# Side-chain swaps in a minibinder against a PadR family regulator

The target was a PadR family transcriptional regulator from Actinomycetes.

Target sequence: MASIRLTRPTLEVLQVLLASTDDDPAWGLRICEEAALGSGTVYPILDRLTERGWIASQEEVVPHPGRPARRFYTLTGTGRKLAEEAVRSRLGQRGTPSPALGADA

Starting binder sequence: SLKEKLIKVMERRAKKMLKDDEEGKRAYKRLLKKVKAMKSVDEKDARRILLTLIMIMGYEPEHQPEYEKKLLEEVKNQ

The two are predicted to dock like this:
């Protein structure tokens, strides 16, 4: 499984996810707005993060009639550690791709 | 105009689908404000706006192109 490429858009999505809480969970439009990115950029990033186990998603508890349940995204325990390191590492060396981040051990 | 047709579809869909959804209503109001402020709306604009509305309504990305096409046809048929 290839590691996640830590592009600027990916780091901005991770920052939104890091700032979210269980009481105010991130969803697709909210991530787009806060990261200042289009959905065509954000959703593939969310797919890759899900595939690599950095985030999980859940449907809203009470779906509204006539539309699908909205999906919320949260960092896993491993994903939070990796996201924190990715954001910290990027602040130290802008523009240079970081080495692949993955679960060690 | 395409803008006027778009707004009619947006308001009809939001009124029906965002009832009792305060987060969705807030997102919709922001979108509508932006659309009303636009000088004009071409088809590329309409597609982008409809994709945002589809996201507010909770549709997953895999289904968004199908719903965009459906809603764009609805706009054109206003």
């Amino acid at each position: 499984m290839a590691s996640i490429r830590l592009t600027r858009p990916t780091l901005e999505v991770l920052q939104v996810l890091l700032a979210s809480t269980d009481d105010d969970p991130a969803w697709g439009l909210r991530i787009c707005e806060e990261a200042a990115l289009g959905s065509g950029t954000v959703y593939p990033i969310l797919d890759r993060l899900t595939e690599r186990g950095w985030i999980a998603s859940q449907e809203e508890v009470v779906p509204h009639p006539g539309r699908p349940a909205r999906r919320f995204y949260t960092l896993t325990g491993t994903g939070r550690k990796l996201a924190e390191e990715a954001v910290r590492s990027r602040l130290g060396q802008r523009g240079t791709p970081s080495p692949a981040l993955g679960a060690d051990a | 105009s395409l803008k006027e047709k778009l707004i009619k579809v947006m308001e009809r869909r939001a009124k029906k689908m965002l009832k009792d959804d305060e987060e969705g209503k807030r997102a919709y109001k922001r979108l509508l404000k932006k659309v009303k402020a636009m000088k004009s709306v071409d088809e590329k604009d309409a597609r982008r706006i409809l994709l945002t509305l589809i996201m507010i309504m909770g549709y997953e990305p895999e289904h968004q192109p199908e719903y965009e096409k459906k809603l764009l046809e609805e706009v054109k048929n206003q």

All structures and binding outcomes described here were computational predictions, and none was measured.

(1) The first round applied p.Leu51Asn to helix 3 of the binder, and the variant scored about level with the starting design. Leu51 had no steady target contact, whereas Asn51 hydrogen-bonded to target Ser39. The new bond may only have repaid the cost of removing water from the polar groups. The starting design remained the parent sequence, the best so far and the basis for the next swap.

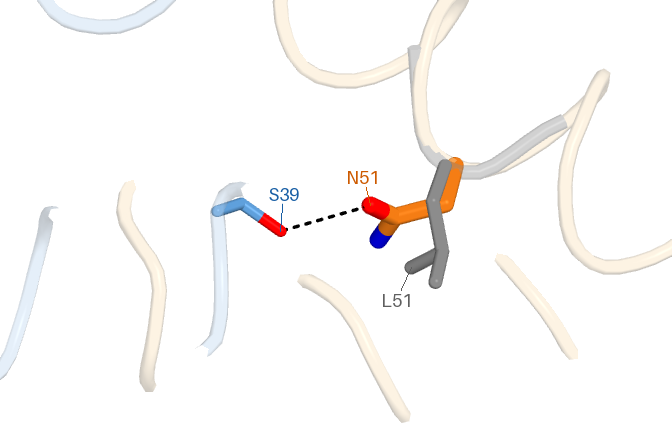
The p.Leu51Asn swap beside target Ser39, with the old side chain gray, the new one orange and the target blue. Dashes in these pictures mark polar contacts in a single prediction; the description keeps to bonds found in a majority of the models.

(2) With p.Gly58Val, in the loop after helix 3, the binder was predicted to bind more weakly. Gly58 had grazed target Pro68, Ala69 and Arg70, and the variant could not be placed reliably on the target. A branched side chain may have crowded this close approach or resisted a backbone turn open to glycine. The swap was dropped.

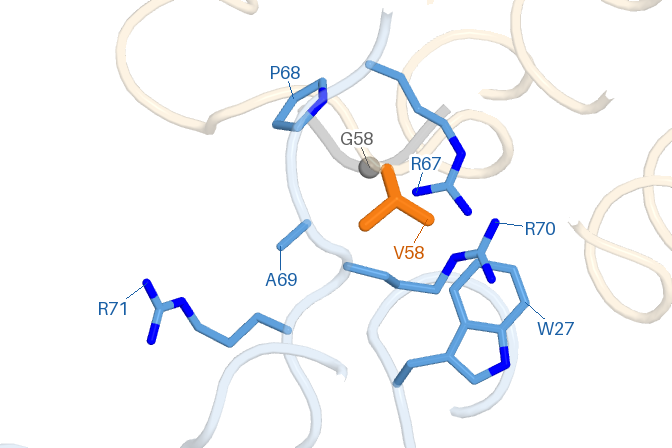
The p.Gly58Val swap, overlaid on the parent pose, with target Trp27 and Arg67 to Arg71.

(3) Combining p.Leu18Asp in helix 1 with the loop swaps p.Tyr59Gln and p.Glu60Pro gave a variant that scored below the parent sequence and was discarded. Binder Leu18 had brushed target Arg67, Tyr59 had rested on target Pro68, and Glu60 had formed a salt bridge with target Arg71. No dependable bound structure emerged. Losing the aromatic packing or the charge pair could have mattered, but the effects were not separable.

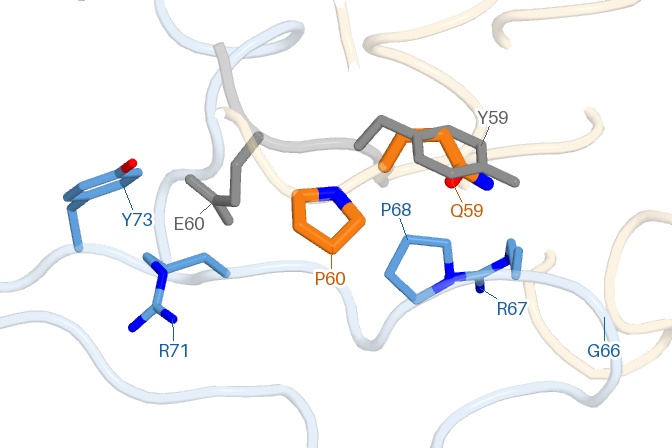
The p.Glu60Pro and p.Tyr59Gln swaps, overlaid on the parent pose, near target Arg67, Pro68 and Arg71.

(4) This round joined p.Met17Gln in helix 1, p.Glu23Thr in helix 2 and p.Glu60Ile in the loop, and predicted binding weakened. In the parent sequence, which was retained, Met17 lay against target Arg67, and Glu23 both packed against and hydrogen-bonded to target Trp27. The variant's placement was uncertain. Like proline before it, isoleucine at position 60 offered no charge to target Arg71, one possible cause among several.

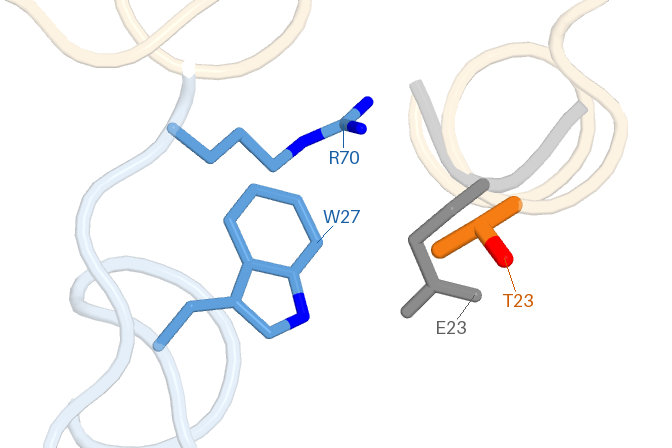
The p.Glu23Thr swap with target Trp27 and Arg70.

(5) A variant carrying p.Glu11Arg in helix 1 and the loop swaps p.Lys39Glu and p.Gly58Pro scored below the parent sequence and was not kept. Binder Glu11 and Lys39 had made no lasting target contact, and the model found no convincing arrangement for the new complex. Suspicion fell on position 58, where valine alone had been unfavorable and proline would restrict the backbone further.

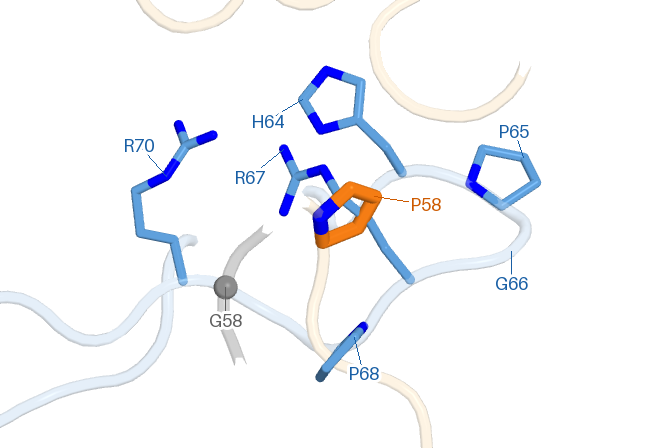
The p.Gly58Pro swap, overlaid on the parent pose, with target His64 to Pro68 and Arg70.

(6) After p.Gln64Phe in helix 4, the binder was predicted to bind far more tightly. Gln64 had only skimmed target Tyr43, while Phe64 packed against it. Burying one aromatic ring against another probably explained the gain, which came even though binder Glu60 lost its salt bridge to target Arg71. This variant became the parent sequence.

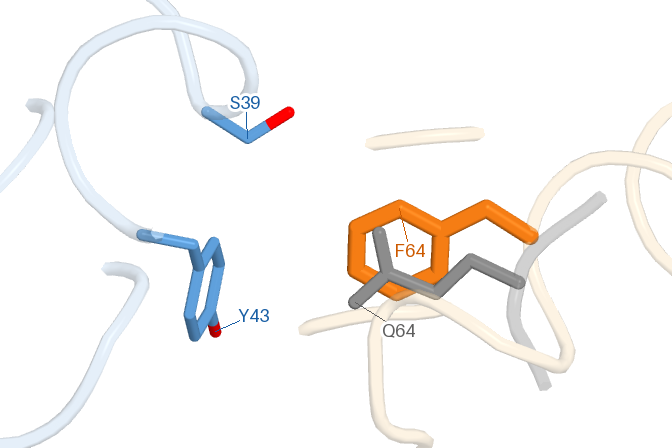
The p.Gln64Phe swap with target Ser39 and Tyr43.

(7) The helix 3 swap p.Ala46Val left predicted binding essentially unchanged. Neither alanine nor valine engaged the target consistently, so the added hydrophobic bulk apparently had no target surface to cover. The parent sequence kept Ala46.

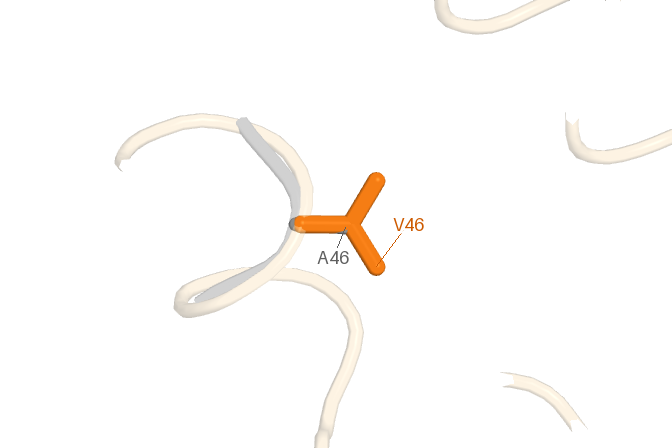
The p.Ala46Val swap, with no target residue near enough to draw.

(8) Together, p.Lys34Arg in helix 2, p.Tyr59Trp in the loop and p.Phe64Val in helix 4 scored far below the parent sequence and were set aside. No reliable pose remained. Valine removed the ring that had met target Tyr43, and tryptophan may have been too bulky where tyrosine had fitted against target Pro68. Binder Lys34 had no regular target partner, making its swap a less likely cause.

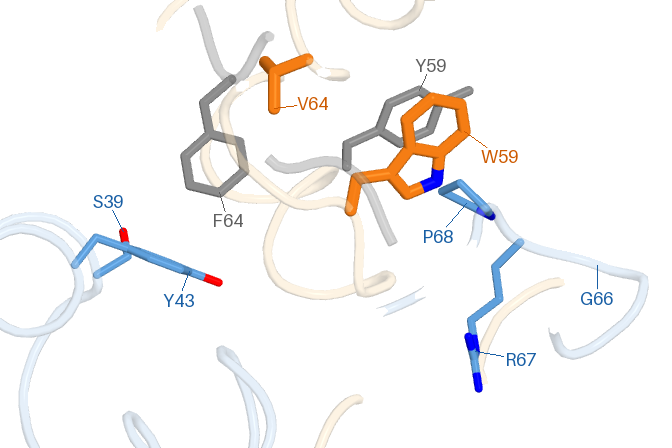
The p.Tyr59Trp and p.Phe64Val swaps with target Ser39, Tyr43 and Gly66 to Pro68.

(9) The binder bearing p.Glu23Asn and p.Arg30Lys in helix 2 and p.Leu51Met in helix 3 was predicted to bind more weakly, so the parent sequence stood. Asn23 still lay against target Trp27 and removed a like-charge approach to target Asp24, but lacked the hydrogen bond to Trp27. Lys30 preserved arginine's salt bridge with target Glu33, and Met51 lost leucine's faint touch on target Ser39 in this parent. The missing hydrogen bond was a plausible contributor, although no variant isolated it.

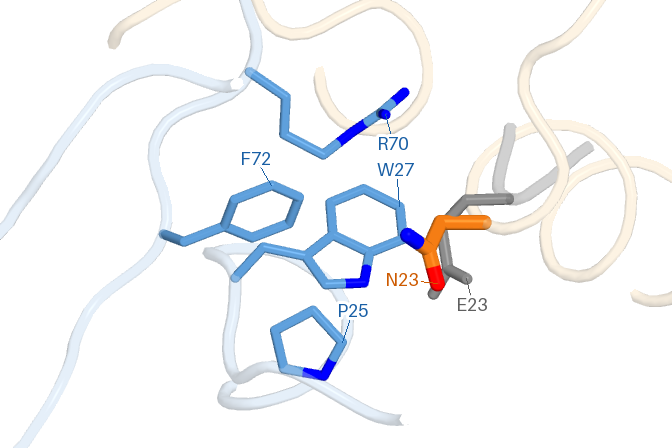
The p.Glu23Asn swap with target Pro25, Trp27, Arg70 and Phe72.

(10) This round combined p.Arg48Lys and p.Thr52Ile in helix 3 with the loop swap p.Gly58Ala, and it scored far below the parent sequence. Position 48 stayed unengaged, Ile52 met target Leu29 as threonine had, and Ala58 pressed against target Arg70. Binder Asp20 even gained a backbone hydrogen bond to target His64, and Met55 gained packing with target Cys32. These contacts did not explain the decline, although it matched the earlier results of replacing Gly58. None of the swaps was retained.

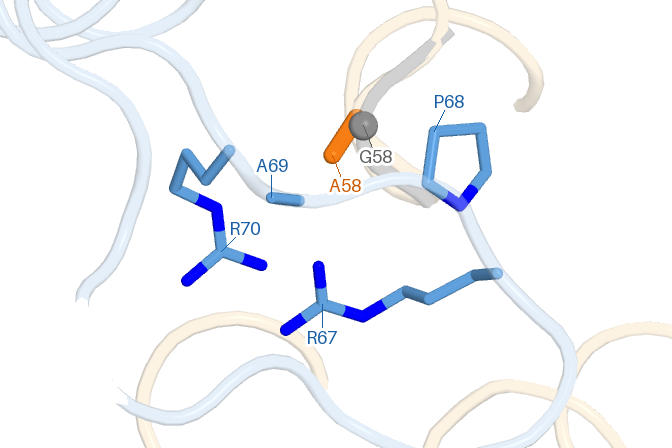
The p.Gly58Ala swap with target Arg67 to Arg70.

(11) With p.Asp21Glu, in the loop after helix 1, the binder was predicted to bind far more weakly, and Asp21 was kept. Both acids formed salt bridges with target Arg67 and Arg70. Glutamate, however, lost the packing against target His64 and brought its charge near the target's own Glu60. The site appeared to select for length as well as charge, since the side chains differ by just one methylene group.

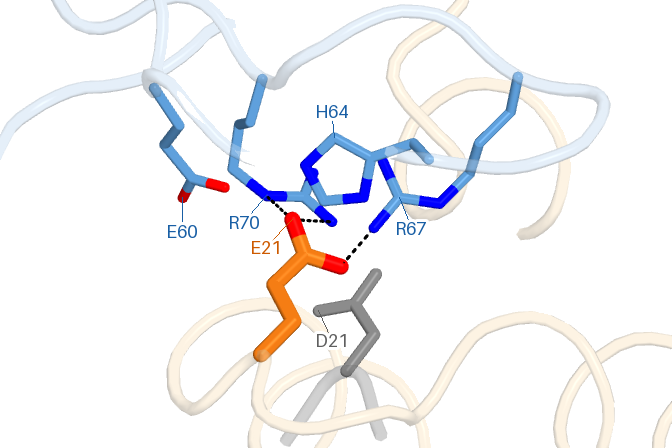
The p.Asp21Glu swap with target Glu60, His64, Arg67 and Arg70.

(12) The loop swaps p.Asp20Tyr and p.Lys39Glu, made with p.Pro61Trp in helix 4, scored above the parent sequence and were all carried forward. Tyr20 packed against target Pro65, where aspartate had only grazed target His64. Pro61 had met target Tyr43 alone, while Trp61 spread across target Ser39, Gly40, Tyr43 and Pro44. Binder position 39 remained unengaged. Elsewhere, Met55 gained contact with target Cys32, and binder Glu60 recovered its bridge to target Arg71 while nearing the like-charged target Glu59. Binder Ala27 and Thr52 lost their packing with target Trp27 and Leu29, respectively. Broader aromatic coverage probably outweighed these losses, though neither ring could be credited alone.

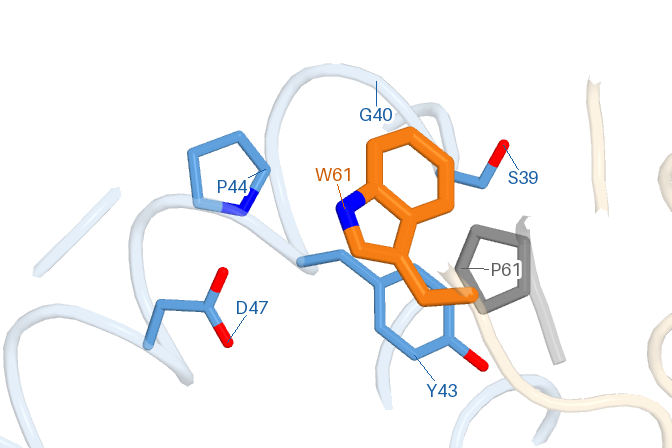
The p.Pro61Trp swap with target Ser39, Gly40, Tyr43, Pro44 and Asp47.

(13) Changing helix 3 through p.Met55Ser, p.Ile56Tyr and p.Met57Tyr made predicted binding much weaker, and the variant was discarded. Met55 had nestled among target Leu29, Cys32, Ser39 and Tyr43. Ile56 had met target Leu29 and made a backbone hydrogen bond to target Arg70, while Met57 had brushed target Arg67 and Pro68. The variant had no trustworthy pose. Serine may have left this largely hydrophobic patch unfilled, or the tyrosines may have crowded it.

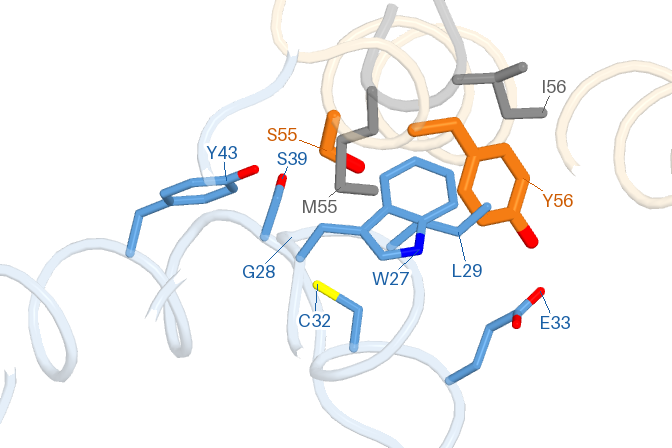
The p.Met55Ser and p.Ile56Tyr swaps, overlaid on the parent pose, near target Leu29, Cys32, Ser39 and Tyr43.

(14) On its own, p.Glu68Met in helix 4 scored far below the parent sequence and was dropped. Neither side chain held a steady contact with the target, so the contacts offered no explanation.

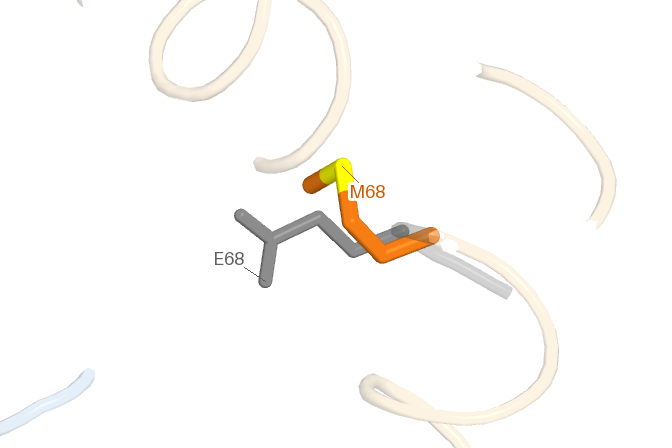
The p.Glu68Met swap, with no target residue within drawing range.

(15) A variant with p.Lys16Val in helix 1 and p.Ala27Leu and p.Lys36Glu in helix 2 was predicted to bind more tightly and became the parent sequence. Binder Ala27 had scarcely reached target Leu29, whereas Leu27 packed against target Trp27, and binder Glu23 gave up its hydrogen bond and packing with that ring. Positions 16 and 36 were unengaged before and after. A hydrophobic partner for the tryptophan was the likeliest source of the gain, although leucine was not tested alone.

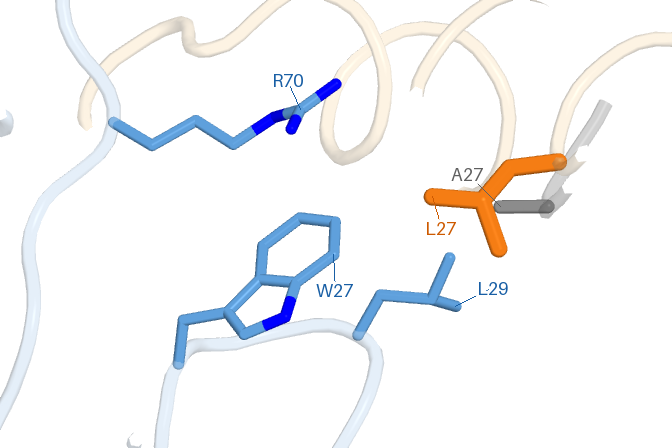
The p.Ala27Leu swap with target Trp27, Leu29 and Arg70.

(16) The combination of p.Met17Phe in helix 1, p.Ile56Gln in helix 3 and p.Glu60Trp in the loop scored far below the parent sequence and was not adopted. The model could not settle on a binding arrangement. Phenylalanine replaced a flexible chain lying along target Gly66 and Arg67, and glutamine made a hydrophobic partner of target Leu29 polar. Tryptophan removed the like charge near target Glu59, but also the charge that paired with target Arg71. Any of these swaps could have contributed.

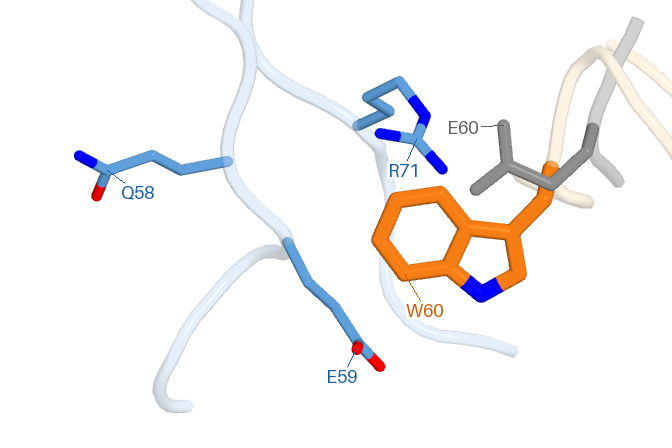
The p.Glu60Trp swap with target Gln58, Glu59 and Arg71.

The best design overall came from round 15 and was predicted to bind far more tightly than the starting design, with a confidently modelled interface. It carried p.Lys16Val, p.Asp20Tyr, p.Ala27Leu, p.Lys36Glu, p.Lys39Glu, p.Pro61Trp and p.Gln64Phe.

Final binder sequence: SLKEKLIKVMERRAKVMLKYDEEGKRLYKRLLKKVEAMESVDEKDARRILLTLIMIMGYEWEHFPEYEKKLLEEVKNQ

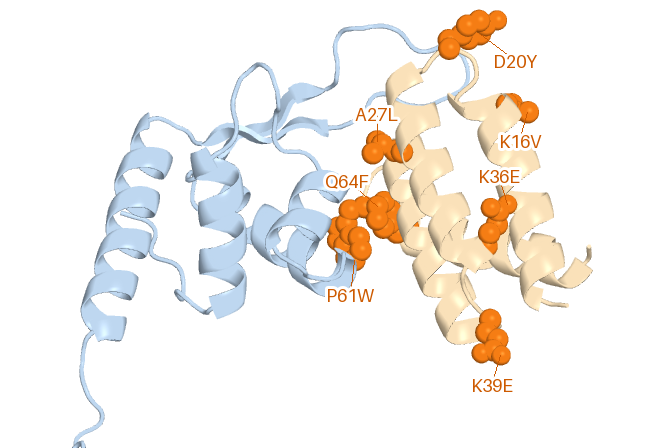
The whole final complex, with the target pale blue, the binder pale orange and side chains differing from the start as orange spheres.

For this target, the predictions favored large aromatic side chains at binder positions 61 and 64, covering the helical surface around target Ser39 and Tyr43. Of these, only Phe64 showed its benefit in isolation. They also favored aliphatic Met55 and Ile56 against target Leu29 and Leu27 against target Trp27, although this evidence came from combined swaps. Along the target loop from His64 to Arg70, the preferred binder placed a short acid, Asp21, against the arginines, with packing from Met17, Tyr20 and Tyr59. Binder Arg30 and Glu60 supplied complementary charges to target Glu33 and Arg71.

The predictions argued most directly against lengthening binder Asp21, giving Gly58 a side chain and, for unexplained reasons, replacing Glu68 with methionine. Less directly, they disfavored polar replacements at positions 55 and 56, removal of the acid at 60 and loss of the ring at 64.